The starting design is an antibody Fv set against a DUF4440 domain-containing protein from Hyphomonadaceae. Its heavy chain does most of the touching: CDR-H1 and CDR-H2 rest on a target helix and a neighbouring loop, CDR-H3 reaches into a largely hydrophobic pocket, and the light chain meets the edge.

Target: MPDFSDIWDIEKQLWTGPAEEYDRLMAPHCVMVFPLPAGILKREKIIETVKLAPRWDHVEFDSETAVQSGEGTVTLAYVGRCLKDHDTYEAYCSSTYVKSDKGWQIVQHQQTPA

Starting design: VH: QVQLVQSGAEVKKPGSSVKVSCKASGGTLKIYYVSWVRQAPGQGLEWMGWIISLFGTTNYAQKFQGRVIITADESSNTAYMELNSLKSEDTAVYYCAKIPPPRASLGGKSLDFDGMIWGQGTMVTVSS VL: DIVLTQTPLSLPVSLGDQASISCRSSQSLLHSNGNTYLHWYLQKPGQSPKLLIYKVSYRASGVPDRFSGSGSGTDFTLKISRVEAEDLGVYFCSQVDSSARLTFGAGTKLELK

Computed backbone of the complex, before any changes:
Amino acid sequence: MPDFSDIWDIEKQLWTGPAEEYDRLMAPHCVMVFPLPAGILKREKIIETVKLAPRWDHVEFDSETAVQSGEGTVTLAYVGRCLKDHDTYEAYCSSTYVKSDKGWQIVQHQQTPA
Amino acid sequence: QVQLVQSGAEVKKPGSSVKVSCKASGGTLKIYYVSWVRQAPGQGLEWMGWIISLFGTTNYAQKFQGRVIITADESSNTAYMELNSLKSEDTAVYYCAKIPPPRASLGGKSLDFDGMIWGQGTMVTVSS
Amino acid sequence: DIVLTQTPLSLPVSLGDQASISCRSSQSLLHSNGNTYLHWYLQKPGQSPKLLIYKVSYRASGVPDRFSGSGSGTDFTLKISRVEAEDLGVYFCSQVDSSARLTFGAGTKLELK
């Protein structure tokens, strides 16, 4: 199986990194899907939420799968897990990346809470 | 530390409307659920609805659907609850409360801990 | 809709007594993630409610260890091991559902005999 470690590194950077990372690593036409009330978010709203909302410091990935769909498209699937104090979170996640002149950029993300 | 300060007590006639404000200091409200809860004299707590202004989304309890309007003004960091067609049974203390935000980013945290921050309450009296 | 039923509605005590307050839910409050969002508040006259216990059994910051919470599923209990004067007031259980809707019990008034 091809190793997409650079794309997995980007995924982790997007989980824990600041909004400036999103400006660089997110494609202009990115959509992300979250449970209500957030729902479907586009680039500007995604960046706004990263700036304003509390963020996990760490995430563990499990059951990592990467599927290439054409020459410049990779879809990741994984389980994301977070624990801090009494707070726990687990979600089944997908992300799609496209290759551009700027390298790999995320175009899609979705979380399904466990 | 975020604090919620509500507008002052009001006396209203039946059939009129009231609009209670809830201003936050020490942090923005727009990423949080701002929930409204009331308590009639000598009675329990009753949820009315919430707003999360970042997404322009509201949710109202069925009992108040059609009579309550919850809004927010991001520039003043203030949420509002308007209750229309007032009746004597609407006499109560009205509270706003801040509830942890939803997940809305890839690494965004929705705290499971319900550390609600409450306003001081606004007495609304509806009398003839 | 979830209904929370508290018993008793009035609980007369002497200072130093143990107190026990029950909250029963019309349906299980166990979330698929293993958490239970059942909370306890104390409201003193003229004040807004203050959090005592969150997620069944965790004490909020500054809450004395004489307060404890327990339970699972549909049945929950708040206990005060030795009642002090500052503990008098009305105790509410509450729950938060997946849509952030709130439900409250009717309250239990803890008062001197």

Every structure and binding outcome here comes from prediction, with nothing measured. H: and L: mark the antibody's heavy and light chains, and unprefixed residues belong to the target. Numbering is sequential along each chain. Each design is built on, and compared with, the incumbent, the best so far.

Does H:R103G + H:G108L strengthen binding? H:Arg103 grazes Tyr89, and the H:Gly108 backbone hydrogen-bonds to Trp56.

Result: No, predicted binding stays about the same, and the starting design remains the incumbent. The pose shifts, with H:Gly103 brushing Thr88 and H:Leu108 resting on Thr49, while H:Leu106 loses Leu14 and His109. Gains and losses may cancel.

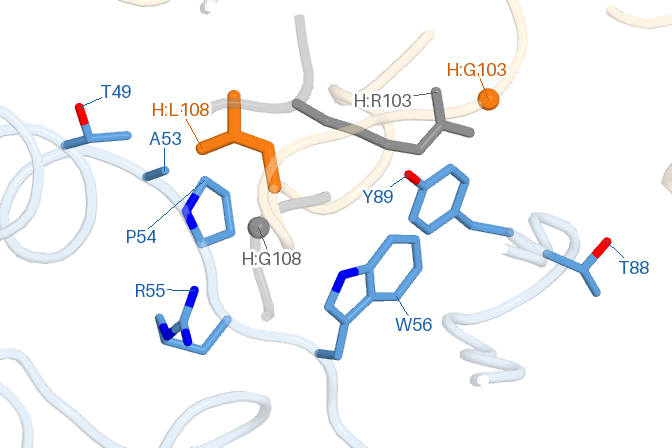
H:R103G + H:G108L near Thr49, Trp56 and Tyr89, with old side chains gray, new ones orange and target residues blue. The close-ups each come from a single predicted structure, whose polar contacts are dashed; the text counts only contacts that most of the models share.

Claim: H:F55Y + H:G107L + H:K109P + H:S110P binds about as well as the incumbent. True or false? H:Phe55 lies against Pro37, Ala38, Leu41 and Thr49. In CDR-H3, H:Gly107 skims Tyr22, Pro54 and Arg55, H:Lys109 covers Pro54, Arg55 and Trp56 near the like-charged Lys84, and H:Ser110 has no steady partner.

Result: False; the variant is predicted to bind far better and becomes the incumbent. In a shifted pose, H:Tyr55 hydrogen-bonds to Thr49, and H:Leu107 nestles among Tyr22, Phe34, Thr49 and Val50. H:Pro109 meets Pro54, Arg55, Trp56 and Lys84, while H:Pro110 meets Trp56 and Asp87. Added hydrophobic burial, less repulsion and a stiffer loop could all contribute.

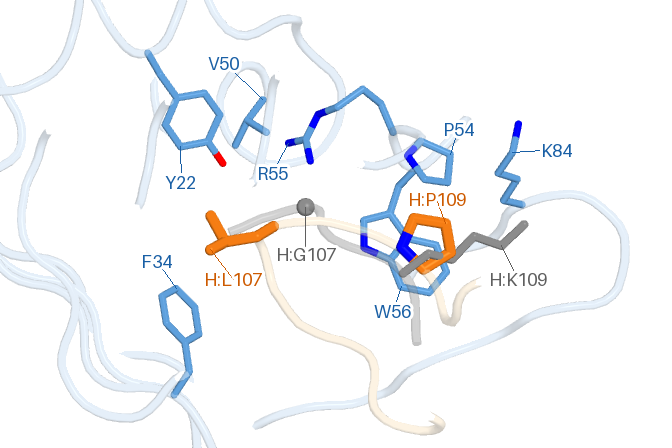
H:G107L and H:K109P with Tyr22, Phe34, Val50, Trp56 and Lys84.

Give me a call on H:I31N + H:T57I + H:A104D + H:P110M: keep, cut, or indifferent? H:Ile31 in CDR-H1 touches Leu52 and Ala53, and H:Thr57 in CDR-H2 grazes Pro37. H:Ala104 sits against Trp56 and Tyr89, and H:Pro110 against Trp56 and Asp87.

Result: Cut; predicted binding worsens. H:Asn31 hydrogen-bonds to the Leu52 backbone and H:Ile57 leans on Pro37, but neither H:Asp104 nor H:Met110 holds Trp56. Uncovering that aromatic ring may outweigh the gains.

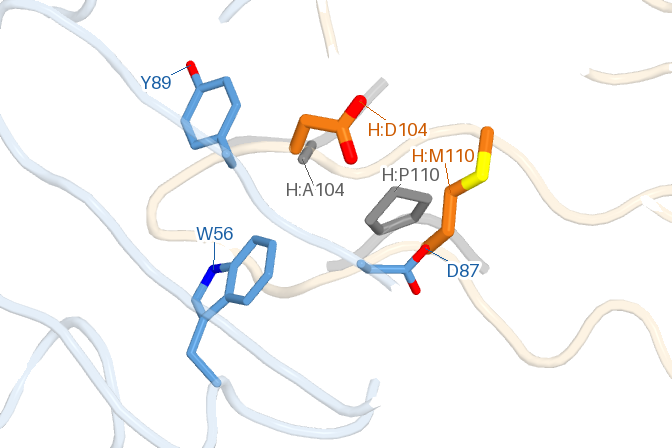
H:A104D + H:P110M beside Trp56, Asp87 and Tyr89.

A basic question: what does H:I52L + H:S105L + H:L106N + H:P109A do to affinity? H:Ile52 touches Pro37, and H:Ser105 contacts Phe34 and Trp56. H:Leu106 fills the pocket of Leu14, Trp15, Met32, Phe34 and His109, while H:Pro109 covers Pro54 through Trp56 and Lys84.

Result: It sharply reduces predicted affinity. H:Leu52 and H:Leu105 both meet Pro37, but H:Asn106 leaves the pocket and H:Ala109 keeps only glancing contacts. Polar asparagine probably suits that greasy hollow poorly, though no single mutation can be blamed.

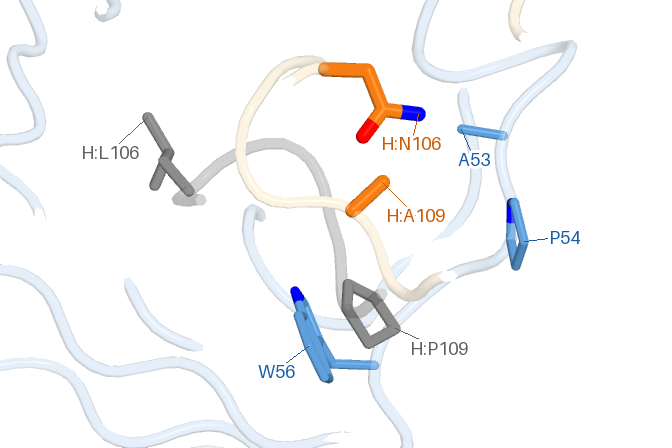
H:L106N and H:P109A near Ala53, Pro54 and Trp56, with the old binder laid onto the new pose.

Does H:L54Y + H:P109M + H:P110T + L:S32L strengthen binding? H:Leu54 lies on the helix at Glu48 and Thr49, its backbone bonded to Lys45. Both prolines touch Trp56, and L:Ser32 in CDR-L1 grazes Ala114.

Result: No, predicted binding gets much weaker. H:Tyr54 stays on the helix and L:Leu32 settles against Ala114, but the pose shifts and H:Met109 and H:Thr110 both leave Trp56. Removing the prolines may let CDR-H3 lose its shape, which a new salt bridge from H:Arg103 to Asp87 does not offset.

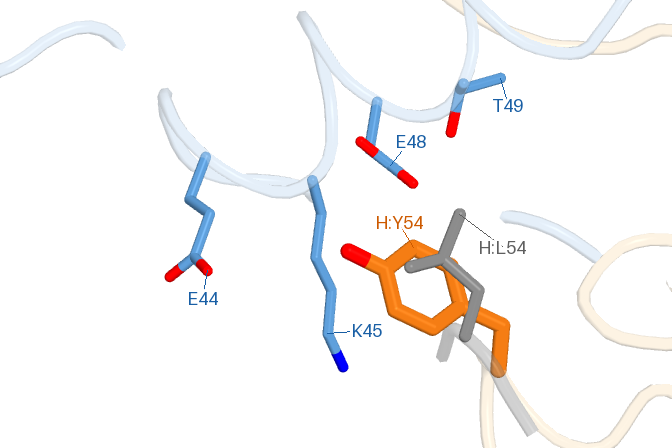
H:L54Y beside Glu44, Lys45, Glu48 and Thr49.

Claim: H:G108L and the incumbent bind about equally. True or false? H:Gly108 only skims Pro54, Arg55 and Trp56.

Result: False; the variant is predicted to bind better and becomes the incumbent. H:Leu108 itself just brushes Thr49, Ala53, Arg55 and Trp56, but H:Leu107 now reaches Ile46 and framework H:Glu74 pairs with Lys45. The benefit may be indirect, through restraining the loop. This mutation earlier brought no net gain alongside H:R103G in the starting loop, so context seems to matter.

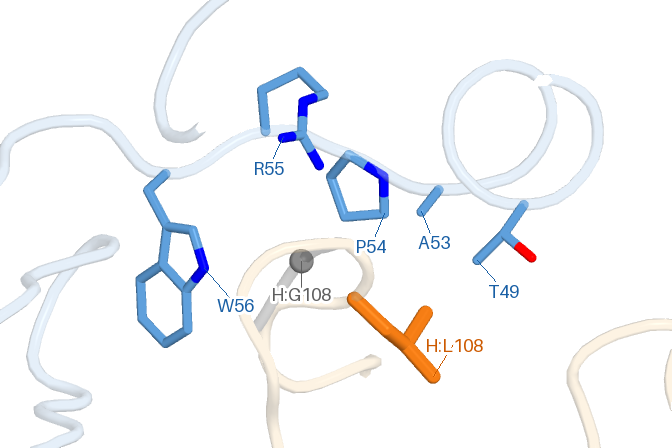
H:G108L near Thr49, Ala53, Pro54, Arg55 and Trp56.

Keep, cut, or indifferent on H:L106G + H:P110I? H:Leu106 occupies the pocket, its backbone hydrogen-bonded to Arg55 and Gln111, and H:Pro110 touches Trp56 and Asp87.

Result: Cut; predicted binding worsens greatly. H:Gly106 offers only a backbone hydrogen bond to Trp56, and H:Ile110 moves to Ala53 and Pro54. Glycine has no side chain to bury, a likely cost, although the lost proline may matter too.

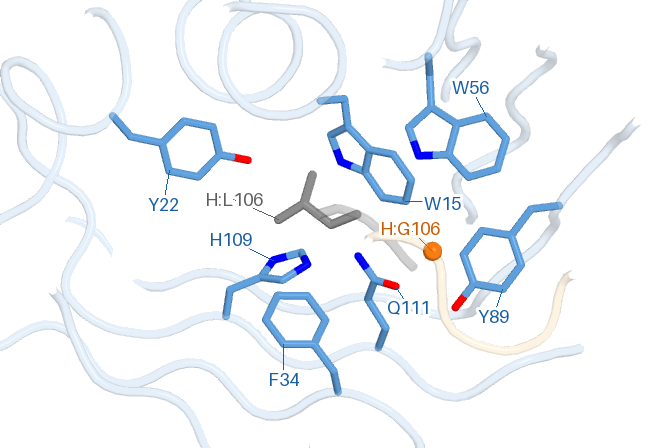
H:L106G with Trp15, Tyr22, Phe34, His109 and Gln111.

What does H:P109L do to affinity? H:Pro109 fits against Pro54, Arg55, Trp56 and Lys84.

Result: It greatly reduces predicted affinity. The pose shifts, H:Leu109 merely grazes Thr49 and Trp56, and H:Ser105 loses Phe34. Hydrophobicity alone seems insufficient here; proline's ring, which restricts the backbone, probably positions its neighbours.

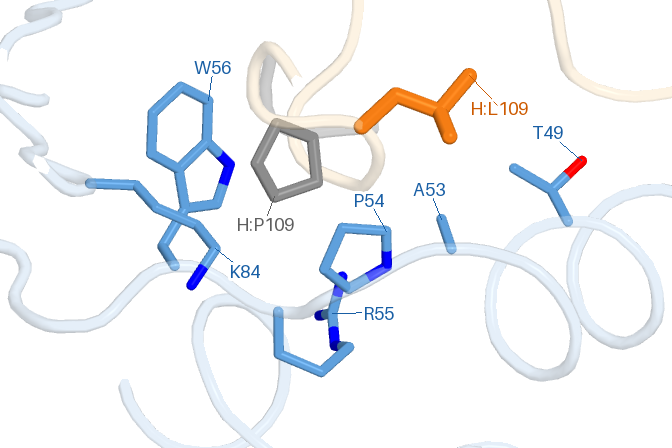
H:P109L near Thr49, Pro54, Arg55, Trp56 and Lys84.

Does H:P109R strengthen binding? The proline's partners are again Pro54, Arg55, Trp56 and Lys84.

Result: No, predicted binding gets far weaker. H:Arg109 keeps all those partners and even hydrogen-bonds to the Arg55 backbone, but it brings positive charge close to Lys84, and H:Leu107 loses Val50. Repulsion may contribute, yet uncharged leucine also fares badly, pointing to loop shape as the shared cause.

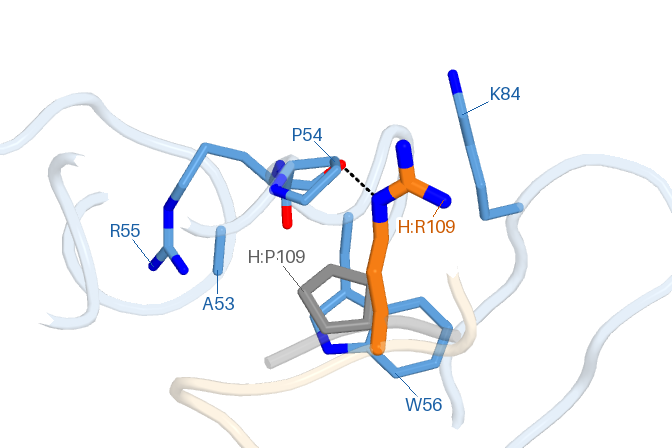
H:P109R with Ala53, Pro54, Arg55, Trp56 and Lys84.

Claim: H:Y33F + H:Y55E + H:L106D + H:L108K binds about as well as the incumbent. True or false? H:Tyr33 touches Pro37, and H:Tyr55 meets Ala38, Leu41 and Thr49. H:Leu106 fills the pocket, while H:Leu108 brushes Thr49 and Trp56.

Result: False; predicted binding is far worse. The variant cannot be placed reliably, so its contacts are unknown. Putting charges on mostly nonpolar surfaces, especially aspartate in the pocket, is a plausible cause, since charged groups resist shedding water.

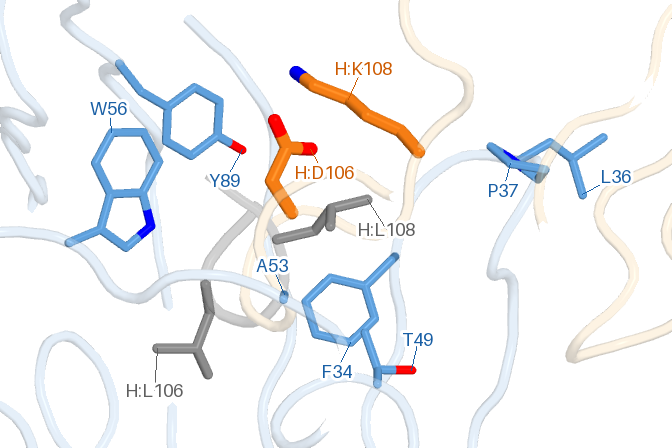
H:L106D and H:L108K near Phe34, Thr49 and Trp56, with the variant laid onto the earlier design's pose.

Your call on H:I31R + H:T57W: keep, cut, or indifferent? H:Ile31 rests on Leu52 and Ala53, while H:Thr57 touches Pro37 and hydrogen-bonds to its backbone.

Result: Cut; predicted binding falls steeply. Locally things look richer, as H:Arg31 bonds to the Leu52 backbone and H:Trp57 adds Leu36. However, H:Leu106 loses Met32, H:Leu107 loses Val50 and H:Glu74 parts from Lys45. Extra bulk at the rim may unseat CDR-H3, though these changes only partly explain the drop.

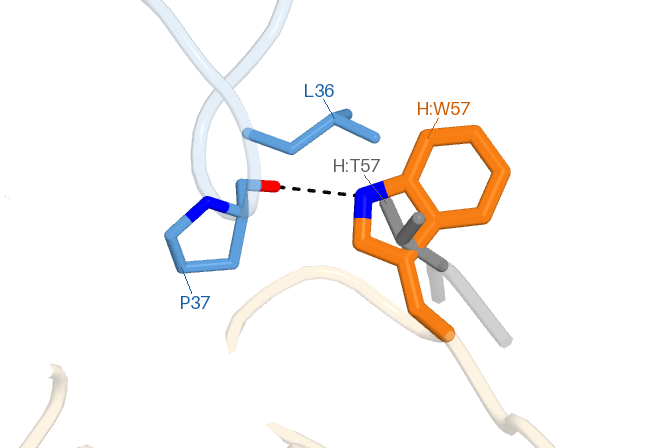
H:T57W beside Leu36 and Pro37.

How does H:I31L + H:L54K affect affinity? H:Ile31 touches Leu52 and Ala53, and H:Leu54 contacts Lys45, Glu48 and Thr49.

Result: It reduces predicted affinity considerably. H:Leu31 adds Thr49, while H:Lys54 trades leucine's contacts for a salt bridge to Glu48. H:Lys30 loses its own bridge to that glutamate, so the new lysine may simply replace an existing charge pair at the expense of packing.

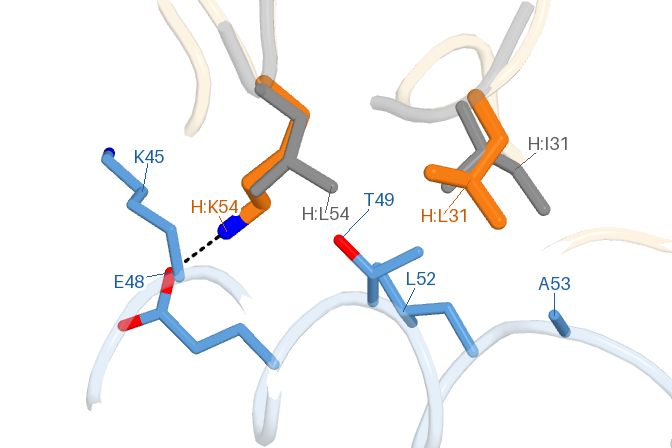
H:I31L + H:L54K with Lys45, Glu48, Thr49, Leu52 and Ala53.

Does H:I52L + H:S105L + H:L107Y + H:L108F strengthen binding? H:Ile52 touches Pro37, and H:Ser105 meets Phe34 and Trp56. H:Leu107 sits among Tyr22, Phe34, Ile46, Thr49 and Val50, with H:Leu108 skimming the surface nearby.

Result: No, predicted binding gets much weaker. H:Tyr107 moves into the pocket that H:Leu106 held, and H:Leu106 turns up at Leu41 and Thr49. H:Leu52 and H:Leu105 meet Pro37, and H:Phe108 lies on Thr49 and Ala53. Contacts remain plentiful, but the larger side chains apparently rearrange the loop into a poorer fit.

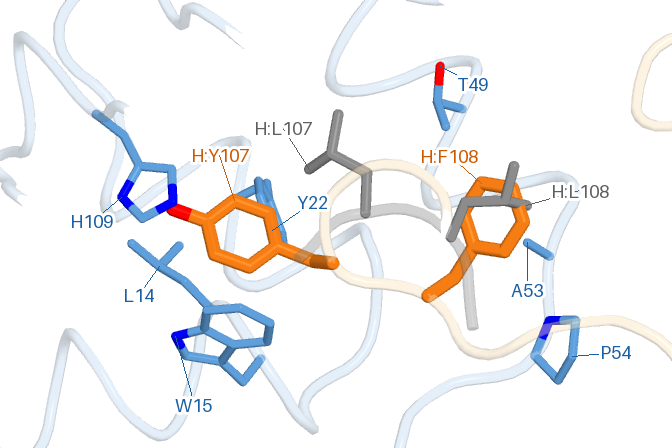
H:L107Y and H:L108F with Leu14, Trp15, Tyr22, Thr49 and His109.

Claim: H:Y55L + H:L106Y and the incumbent bind about equally. True or false? H:Tyr55 touches Ala38 and Leu41 and hydrogen-bonds to Thr49, while H:Leu106 fills the pocket.

Result: False; the variant is predicted to bind far worse. H:Leu55 meets Pro37 and Ala38 but has no hydroxyl for Thr49. Of the pocket's lining, H:Tyr106 retains only Phe34. A ring may fit poorly from this position, though either mutation could be costly.

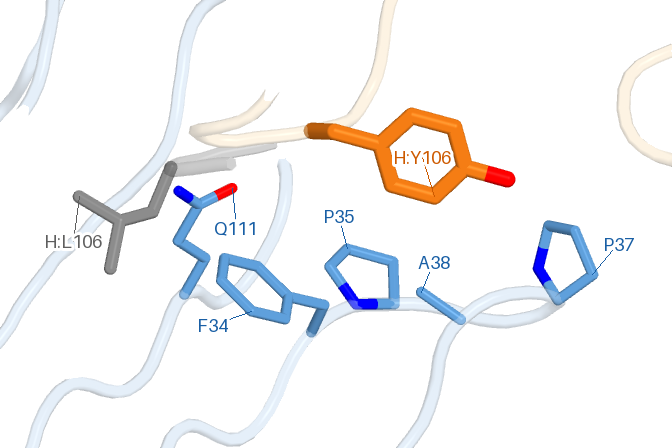
H:L106Y near Phe34, Pro37 and Gln111, with the old binder laid onto the new pose.

Give me a call on H:I52V + H:F113W: keep, cut, or indifferent? H:Ile52 rests on Pro37, and H:Phe113 in CDR-H3 has no lasting target contact.

Result: Keep; predicted binding improves, making this the incumbent. H:Val52 still touches Pro37, and H:Trp113 still has no steady partner. The contacts do not explain the gain, and the two effects cannot be separated.

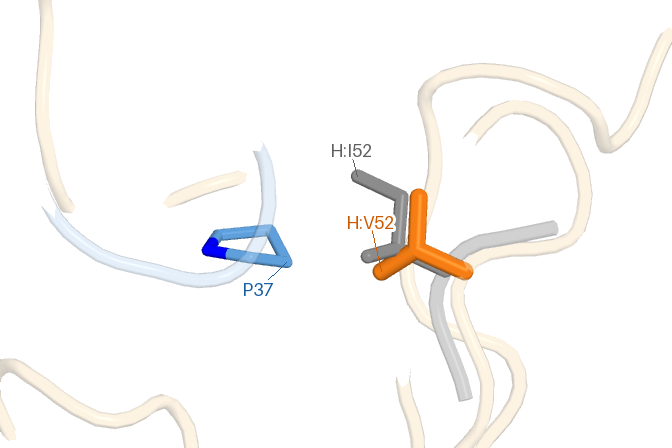
H:I52V beside Pro37.

What does H:P109L + H:L111Y do to affinity? H:Pro109 covers Pro54 through Trp56 and Lys84, and H:Leu111 touches Pro54.

Result: It sharply reduces predicted affinity. H:Leu109 keeps only Pro54 and Trp56, and H:Tyr111 just grazes Asp87. H:Ala104 and H:Ser105 also lose their packing on aromatic residues. Given the earlier result for H:P109L alone, losing the proline probably accounts for much of this.

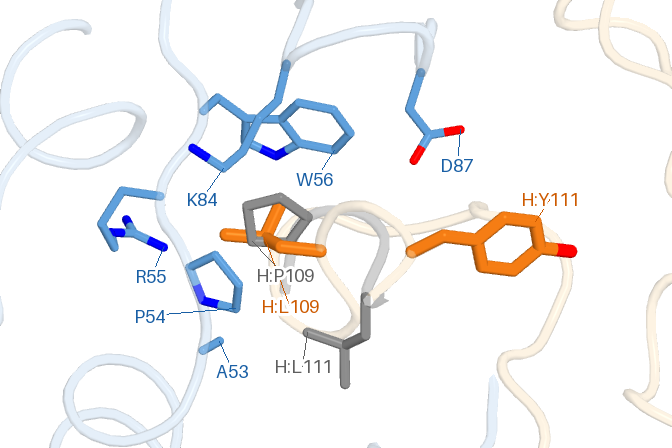
H:P109L + H:L111Y with Pro54, Arg55, Trp56, Lys84 and Asp87.

The best design overall carries H:I52V + H:F55Y + H:G107L + H:G108L + H:K109P + H:S110P + H:F113W. It is predicted to bind far better than the starting design, with a confidently modelled interface.

Final design: VH: QVQLVQSGAEVKKPGSSVKVSCKASGGTLKIYYVSWVRQAPGQGLEWMGWIVSLYGTTNYAQKFQGRVIITADESSNTAYMELNSLKSEDTAVYYCAKIPPPRASLLLPPLDWDGMIWGQGTMVTVSS VL: DIVLTQTPLSLPVSLGDQASISCRSSQSLLHSNGNTYLHWYLQKPGQSPKLLIYKVSYRASGVPDRFSGSGSGTDFTLKISRVEAEDLGVYFCSQVDSSARLTFGAGTKLELK

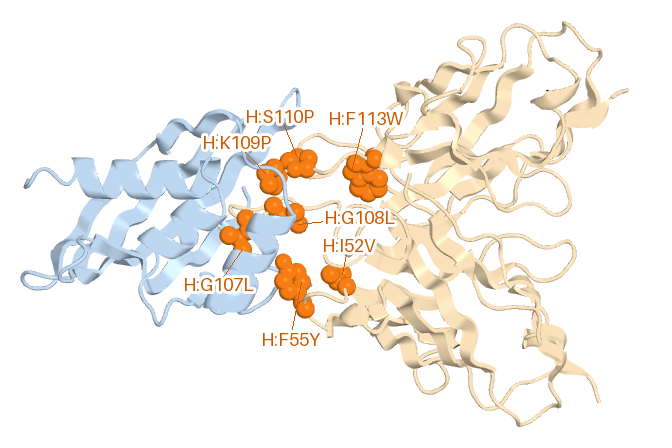
The final complex, target pale blue and binder pale orange, with side chains that differ from the start as orange spheres.

The predictions favor a binder whose CDR-H3 carries the interface on two leucines: H:Leu106 in the pocket of Leu14, Trp15, Met32, Phe34 and His109, and H:Leu107 among Tyr22, Phe34, Ile46, Thr49 and Val50. Small H:Ala104 and H:Ser105 sit against aromatic residues and add backbone hydrogen bonds. H:Leu108, H:Pro109 and H:Pro110 appear to shape the loop beside Trp56, with the clearest evidence for H:Pro109.

Around that core, the predictions favor compact H:Val52 and H:Thr57 against Pro37, nonpolar H:Ile31 and H:Leu54 on the helix, H:Tyr55 hydrogen-bonding to Thr49, and H:Lys30 paired with Glu48. They disfavor replacing H:Pro109 and, judging from combined mutations, putting polar, tiny or aromatic residues in place of H:Leu106, or adding bulk or charge at the rim. An extra contact seems worth little if it unsettles the central loop.